# Designing a minibinder against a TfoX C-terminal domain-containing protein

The target is a TfoX C-terminal domain-containing protein from Hyphomicrobiales.

Target sequence: MKRLEWCILSKSISQLRNLGPKTEYMLSEVDVCSEDDLRELGSVQAYQRLKFRFGRGVSILALYAMEACLRDCDWRDLSAEDKKELKARVAQAD

Starting binder: NNKKFFDKIEKEKDFKEQKNLMLDFLDKAGSKKDVAEFAEFLAEKGDKFYKLHDASLNELKYIIELSKKGSLEKVKEKFKEFIEDLFDEQ

The predicted pose of the binder on its target:
């Protein structure tokens, strides 16, 4: 009951800011199915899974959208410095 | 007309050449109508040659809106930034 009640209260990926059904589908293919899953994993690791699974079909814009979602801001509000730091974190996560 | 160019972009399998074709179209575009048509093409057909995510679609919609109000040069600049990010695999 507690586990089911928790799952019901957790937002689906498509309901999150900056994200939608295409991102939800892609993330589900790499075992990221809820807001809680995405917050636990983080944008950098989620992006790395997507890049590994889908290759050319995943651009850096996916990283920015997921990070902005976690920050509760519009992805277009990420600064050049924010983007540079995110890309550096992606490079180190290899 | 733009259809021939869009078909060429859609068929291109080499990632770097596809990006170059898109940038070349934007450099040669003479009107905001041409730029808006390109953004609509990408929003409609993009899944056939790469996977778009929802932020990409929202940015294309923003570029279409910008084409109605902004200068051709500002629209092209914003669109070129989008293409650079779209093909950035870092």

Every structure here, and every rise, fall or lack of change in binding, is computed rather than measured.

## K to Q at position 51, N to D at position 58

The binder's loop residue K51 rests against target F54 and G57, while N58 in helix 4 has no steady partner. What comes of removing a positive charge and adding a negative one?

Computed binding rises sharply, and both mutations stay. Q51 only grazes the target, but D58 gains a salt bridge and a backbone hydrogen bond with target R76. That pairing may drive the gain, though neither mutation is tested alone.

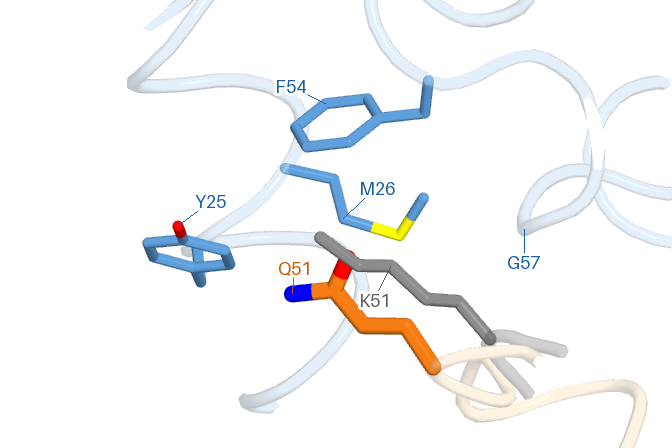
K to Q at position 51, old side chain gray and new orange, with target Y25, M26, F54 and G57 in blue. Each close-up shows one of several predicted models, with close polar atoms joined by dashes; some don't hold up in repeat predictions, and the text doesn't count them.

## Y to P at position 50, F to M at position 79

Binder Y50, in the same loop, leans on target R56; F79 in helix 5 makes no lasting contact. Can the binder spare both aromatic rings?

The pair is expected to help and is kept. P50 meets target G57, and the binder backbone at 50 and 52 hydrogen bonds to target K22, which loses its salt bridge with binder D47. M79 stays off the interface. Proline may steady a useful loop shape.

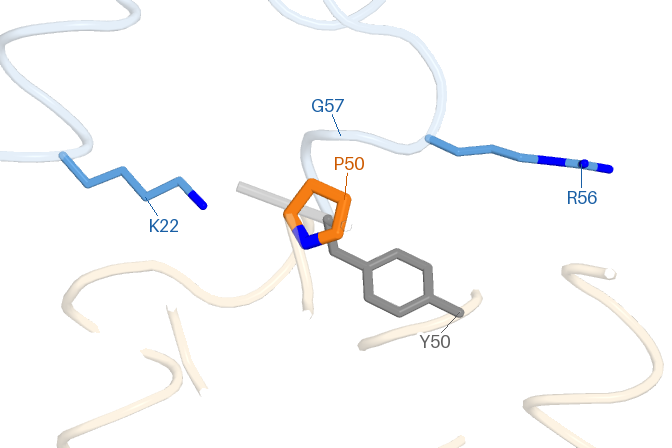
Y to P at position 50, with target K22, R56 and G57.

## S to W at position 56, L to S at position 86

Binder S56 in helix 4 brushes target S59 and L61, and L86 in helix 5 brushes that same serine. What if the first grows and the second shrinks?

Computed binding falls steeply, so neither is kept. W56 packs against target L61 and S86 remains peripheral, while the binder's tail loses packing with target I60 and K87. Tryptophan may be too bulky here, or leucine may support the fold.

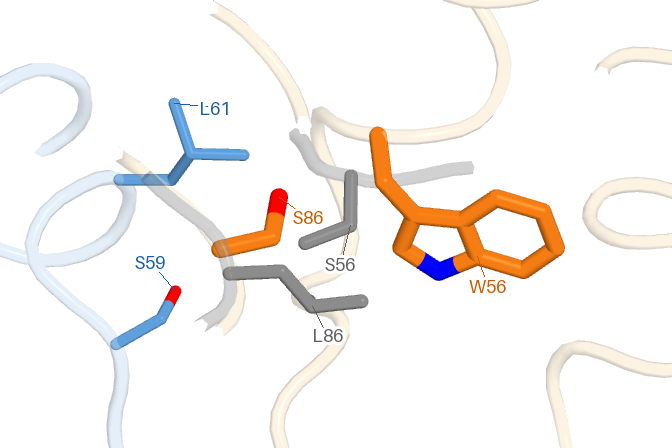
S to W at position 56 and L to S at position 86, with target S59 and L61.

## P to Y at position 50, Q to K at position 51

Binder P50 contacts target K22 and G57, and Q51 skims the target's 56–59 loop. How do the original residues fare with D58 present?

Restoring them is expected to hurt badly, and they are dropped. Binder D47 regains its salt bridge to target K22, but both backbone bonds to that lysine vanish. Loop shape appears to matter.

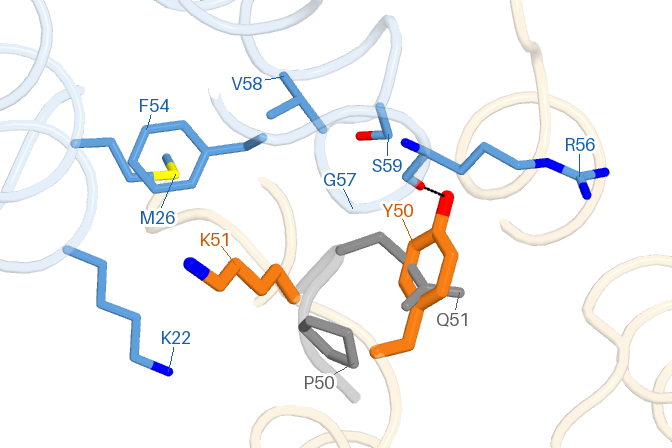
P to Y at position 50 and Q to K at position 51, with target residues including K22, R56 and G57.

## P to N at position 50, Q to N at position 51

Could two small, polar asparagines serve instead beside target K22 and G57?

Computed binding goes down, so P50 and Q51 remain. Both asparagines touch only lightly, and position 50 loses its backbone bond to target K22, perhaps because the loop is more flexible.

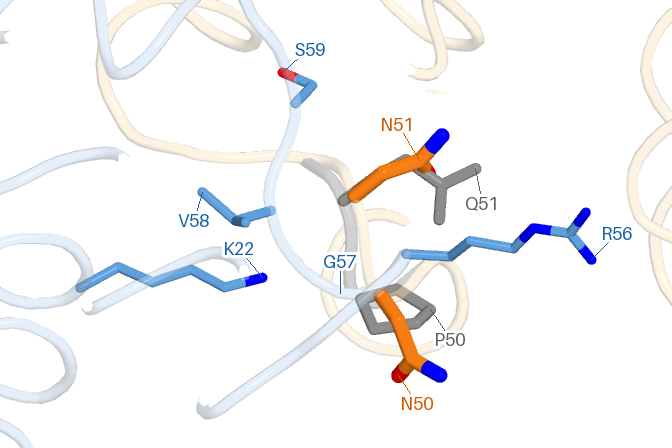
P to N at position 50 and Q to N at position 51, with target K22 and R56 through S59.

## A to I at position 55, D to M at position 85

Binder A55 in helix 4 sits against target W75, and D85 in helix 5 against target I60 and L61. Does this hydrophobic surface suit larger nonpolar partners?

The mutations are expected to hurt and are set aside. I55 adds contacts including target L61 and A65, and M85 reaches target Y64 and W75, but binder H53 loses its hydrogen bond to target S59. Extra bulk may displace neighboring contacts.

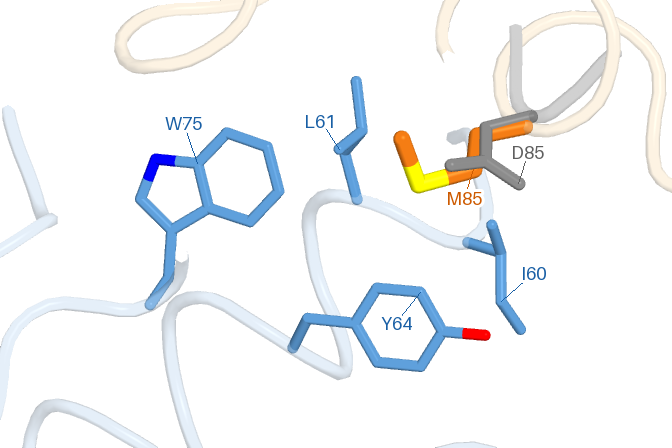
D to M at position 85, with target I60, L61, Y64 and W75.

## H to I at position 53, E to Q at position 59

The binder's loop residue H53 touches target K22 and L61 and hydrogen bonds to target S59 and the A62 backbone. Binder E59, in helix 4, lies on target W75 and pairs with target R76. What do isoleucine and a neutral amide do here?

They lower computed binding, and the design is discarded. I53 packs against target L61 and A62 without histidine's hydrogen bonds, and Q59 keeps its neighbors without the salt bridge. Either loss could be responsible.

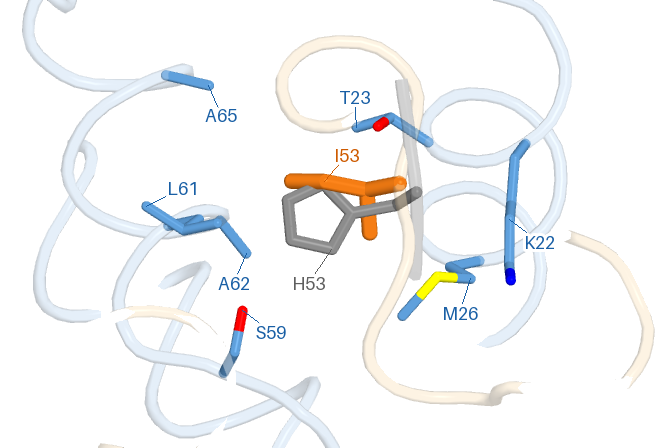
H to I at position 53, with target residues including S59, L61 and A62.

## H to F at position 53, E to G at position 59

Can an aromatic ring replace histidine beside target S59, while glycine replaces the glutamate facing target W75 and R76?

A large drop in computed binding rules this pair out. F53 meets target M26, V58 and A62, but its ring lacks hydrogen-bonding nitrogens. G59 hardly reaches target W75 and may also loosen helix 4.

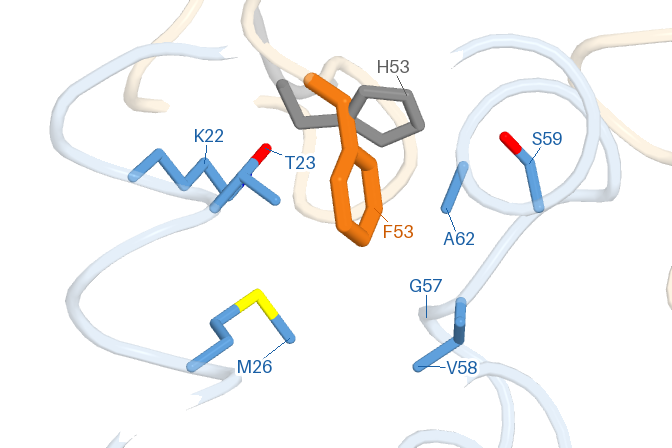
H to F at position 53, with target residues including M26, V58, S59 and A62.

## L to V at position 52, D to N at position 58

Binder L52, in the loop, and D58 make backbone hydrogen bonds to target K22 and R76, respectively. How much do two conservative swaps matter?

They are expected to hurt greatly and are not kept. V52 preserves its bond, but N58 lets go of target R76. A negative charge probably suits that site, though valine could also strain the loop.

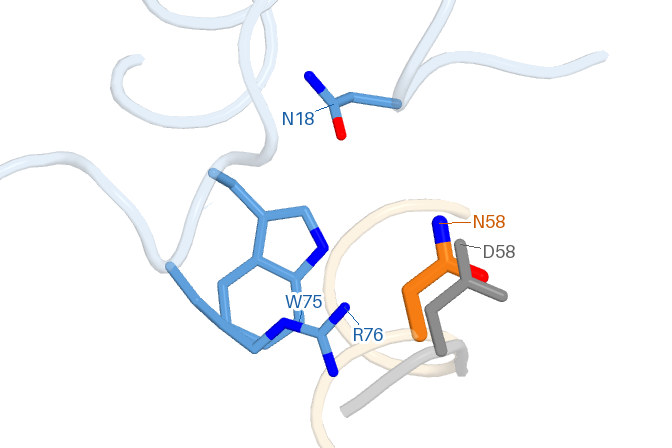
D to N at position 58, with target N18, W75 and R76.

## G to E at position 46, E to Q at position 59

Binder G46 in helix 3 has no stable contact, while E59 forms a salt bridge with target R76. What if the negative charge moves from 59 to 46?

Computed binding goes up, making this the best design so far. E46 grazes target K22, and Q59 hydrogen bonds to target R76 while staying on W75. Glutamate may stabilize helix 3 better than glycine. Since Q59 is tolerated here, isoleucine at 53 likely caused the earlier drop.

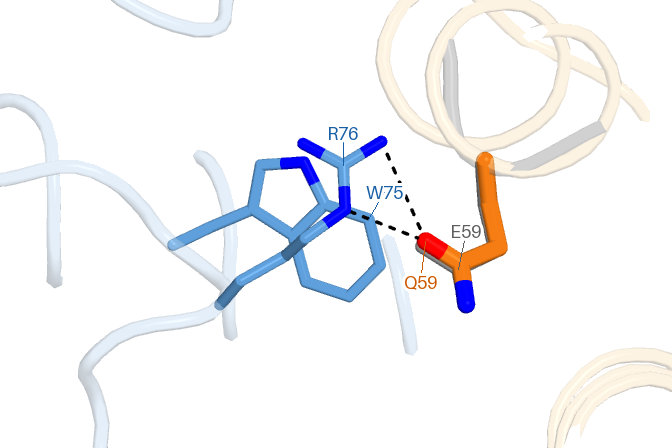
E to Q at position 59, with target W75 and R76.

## K to A at position 32, V to I at position 35

Neither K32 nor V35, in the binder's helix 3, steadily touches the target. Does changing them register?

Computed binding is essentially unchanged, and the mutations are left behind. The new residues also lack target partners, which probably explains it.

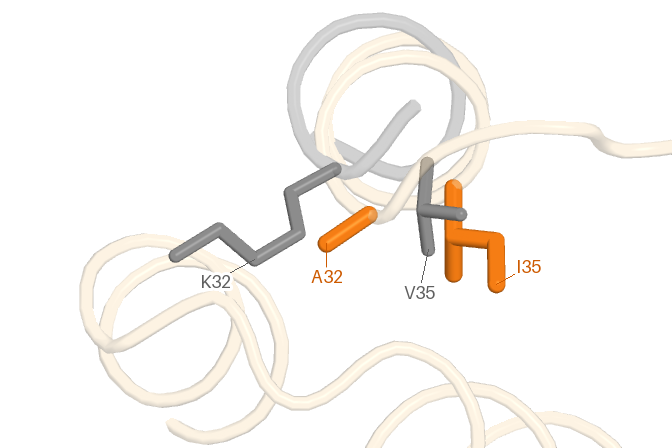
K to A at position 32 and V to I at position 35, with no target residue near enough to draw.

## L to Q at position 52, D to I at position 88

Binder L52 bonds through its backbone to target K22, and D88 in the tail meets target I60 and pairs with K87. What if the first turns polar and the second nonpolar?

Computed binding plunges, and both are rejected. I88 still touches target I60 but cannot form the salt bridge, and the loop's backbone bonds to target K22 disappear. Both sites may contribute.

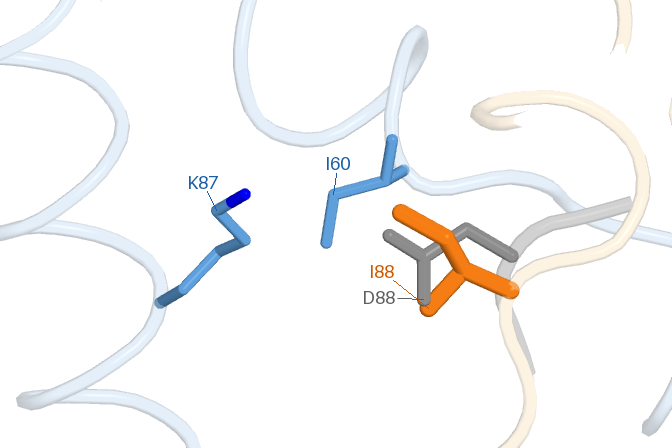
D to I at position 88, with target I60 and K87.

## F to N at position 82, E to D at position 89

Binder F82 in helix 5 covers target L61, and E89 in the tail pairs with target R56. Will smaller side chains do?

They are expected to hurt severely, so the old residues stay. D89 adds a salt bridge to target K51, yet N82 scarcely reaches target L61. Lost hydrophobic packing plausibly outweighs the added charge pair.

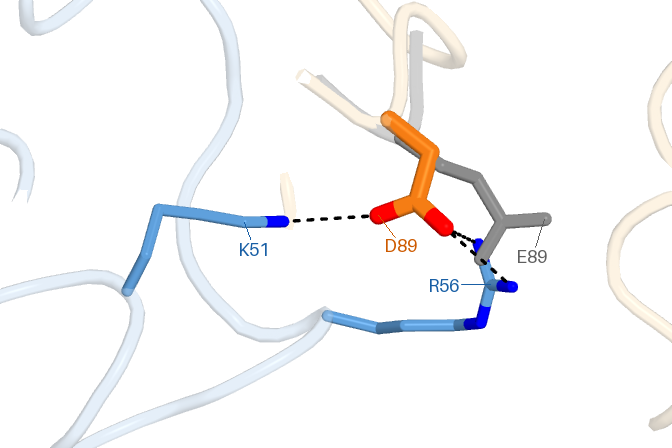
E to D at position 89, with target K51 and R56.

## F to W at position 49, D to S at position 88

The binder's loop residue F49 brushes target K22, and D88 pairs with target K87. How do a larger ring and a small hydroxyl compare?

Computed binding is far lower, and neither is adopted. W49 gains a backbone bond to target K22, but the tail loses salt bridges to target K87 and R56. As with isoleucine, removing the charge at 88 may unsettle the tail.

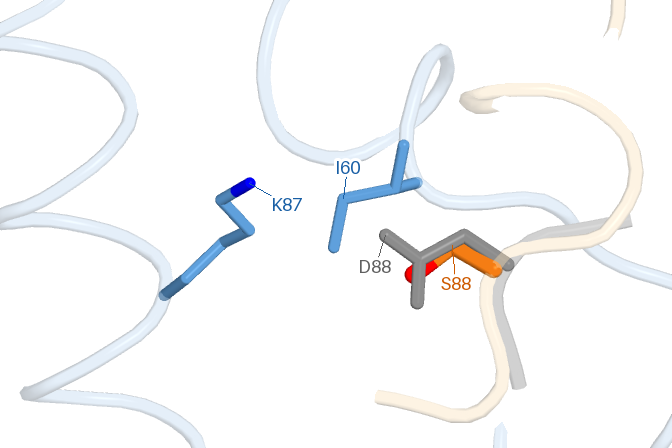
D to S at position 88, with target I60 and K87.

## S to G at position 56, G to S at position 70

Binder S56 lightly touches target S59 and L61, while G70 sits in a loop with no target partner. What happens when they trade identities?

The exchange is expected to help and is carried forward. G56 only skims target L61, and S70 makes no steady contact. Binder Q51 gains packing and a backbone bond with target S59. Target K22 loses its bonds to the loop backbone but pairs with binder E46. Glycine may leave room for the interface to resettle.

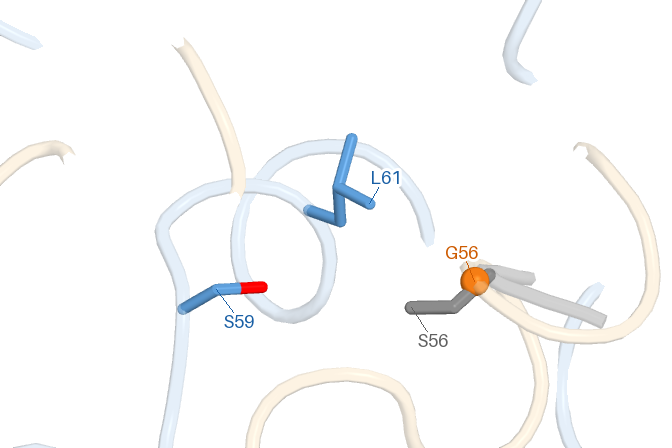
S to G at position 56, with target S59 and L61.

## L to I at position 57, L to Q at position 86

Binder L57 in helix 4 lies along target K22, and L86 grazes target S59 and L61. Are these leucines replaceable?

Computed binding drops heavily, and both leucines stay. The complex cannot be modelled reliably, so contacts offer no explanation. As with serine, a polar residue at 86 might weaken the fold.

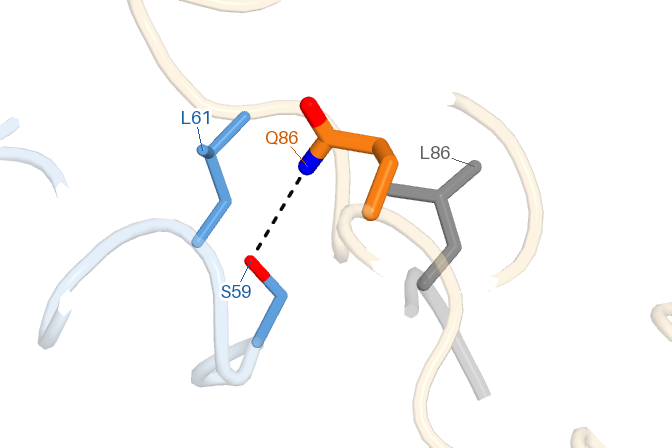
L to Q at position 86, with target S59 and L61.

## L to H at position 57, D to E at position 85

With binder L57 against target K22 and D85 against target I60 and L61, what do a polar ring and a longer acid bring?

Computed binding declines, and the pair is dropped. E85 adds target Y64 and a salt bridge to target K83, but H57 has no steady contact. Losing leucine's packing along the lysine may cost more than glutamate returns.

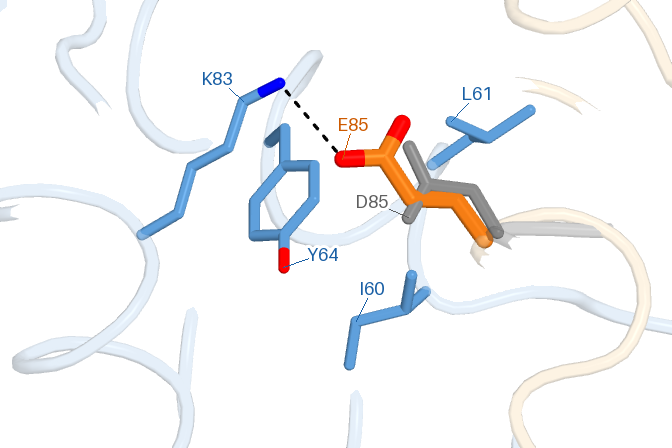
D to E at position 85, with target I60, L61, Y64 and K83.

## F to Q at position 15, Q to E at position 59

Binder F15 in helix 2 rests on target R56, and Q59 hydrogen bonds to target R76. What follows from removing the ring and restoring the charge?

This is expected to hurt, so the best design so far stands. Q15 still meets target R56 and E59 regains its salt bridge, but binder D58 loses a hydrogen bond to target W75. That loss, or poorer packing without the ring, could be the cause.

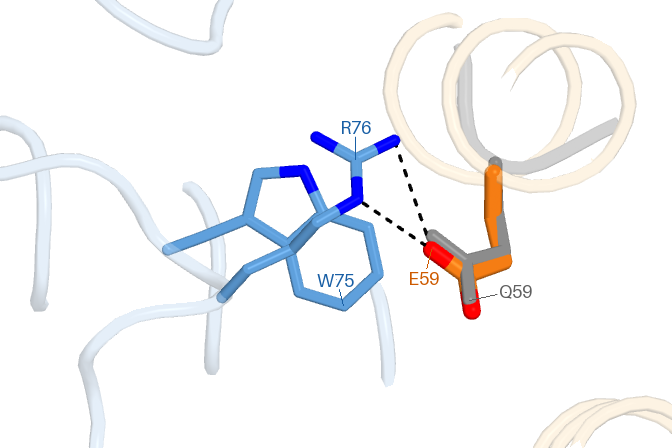
Q to E at position 59, with target W75 and R76.

## Q to M at position 18, A to M at position 55

Binder Q18 in helix 2 has no steady partner, and A55 now just brushes target L61, A65 and W75. Do flexible methionines fit?

Computed binding goes down, and neither is retained. M18 stays off the interface. M55 presses on those three residues and target A62, while binder H53, L57 and D58 each lose a contact. As with isoleucine, crowding at 55 seems likely.

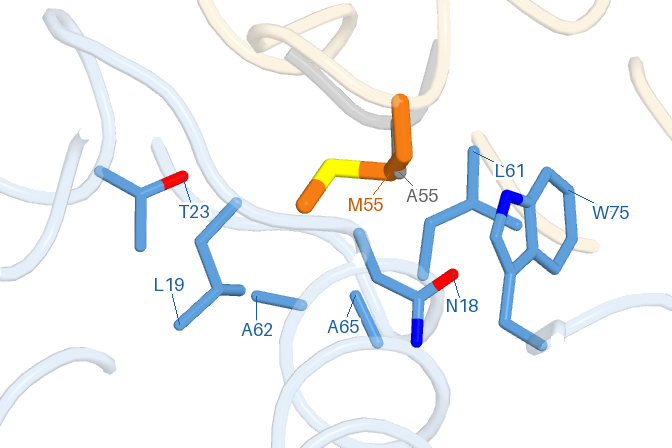
A to M at position 55, with target residues including L61, A62, A65 and W75.

## The final design and what the target wants

The best design overall carries Q51, D58, P50, M79, E46, Q59, G56 and S70, and its computed binding is far above that of the start.

Final sequence: NNKKFFDKIEKEKDFKEQKNLMLDFLDKAGSKKDVAEFAEFLAEKEDKFPQLHDAGLDQLKYIIELSKKSSLEKVKEKMKEFIEDLFDEQ

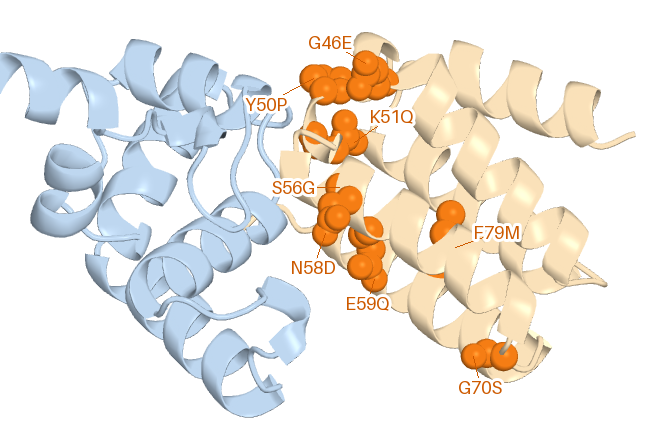
The final complex, with the target pale blue, the binder pale orange and the changed side chains as orange spheres.

Because mutations come in pairs, preferences at single positions are inferences. The predictions favor a polar center, with binder H53 hydrogen bonding to target S59. Binder D54, never varied, bonds to target T23 and the nearby backbone.

Around that center, they favor acids facing the target's basic residues: binder E46 with target K22, D58 with R76, D88 with K87 and E89 with R56. A neutral amide suffices at binder position 59, and P50 and Q51 suit the loop. Hydrophobic packing comes from binder F82 on target L61, L57 on K22 and F15 on R56.

The predictions also favor small residues at binder positions 55 and 56. They argue against bulk there, nonpolar replacements at 53, losing the charge at 58 or 88, and polar residues at 57, 82 or 86.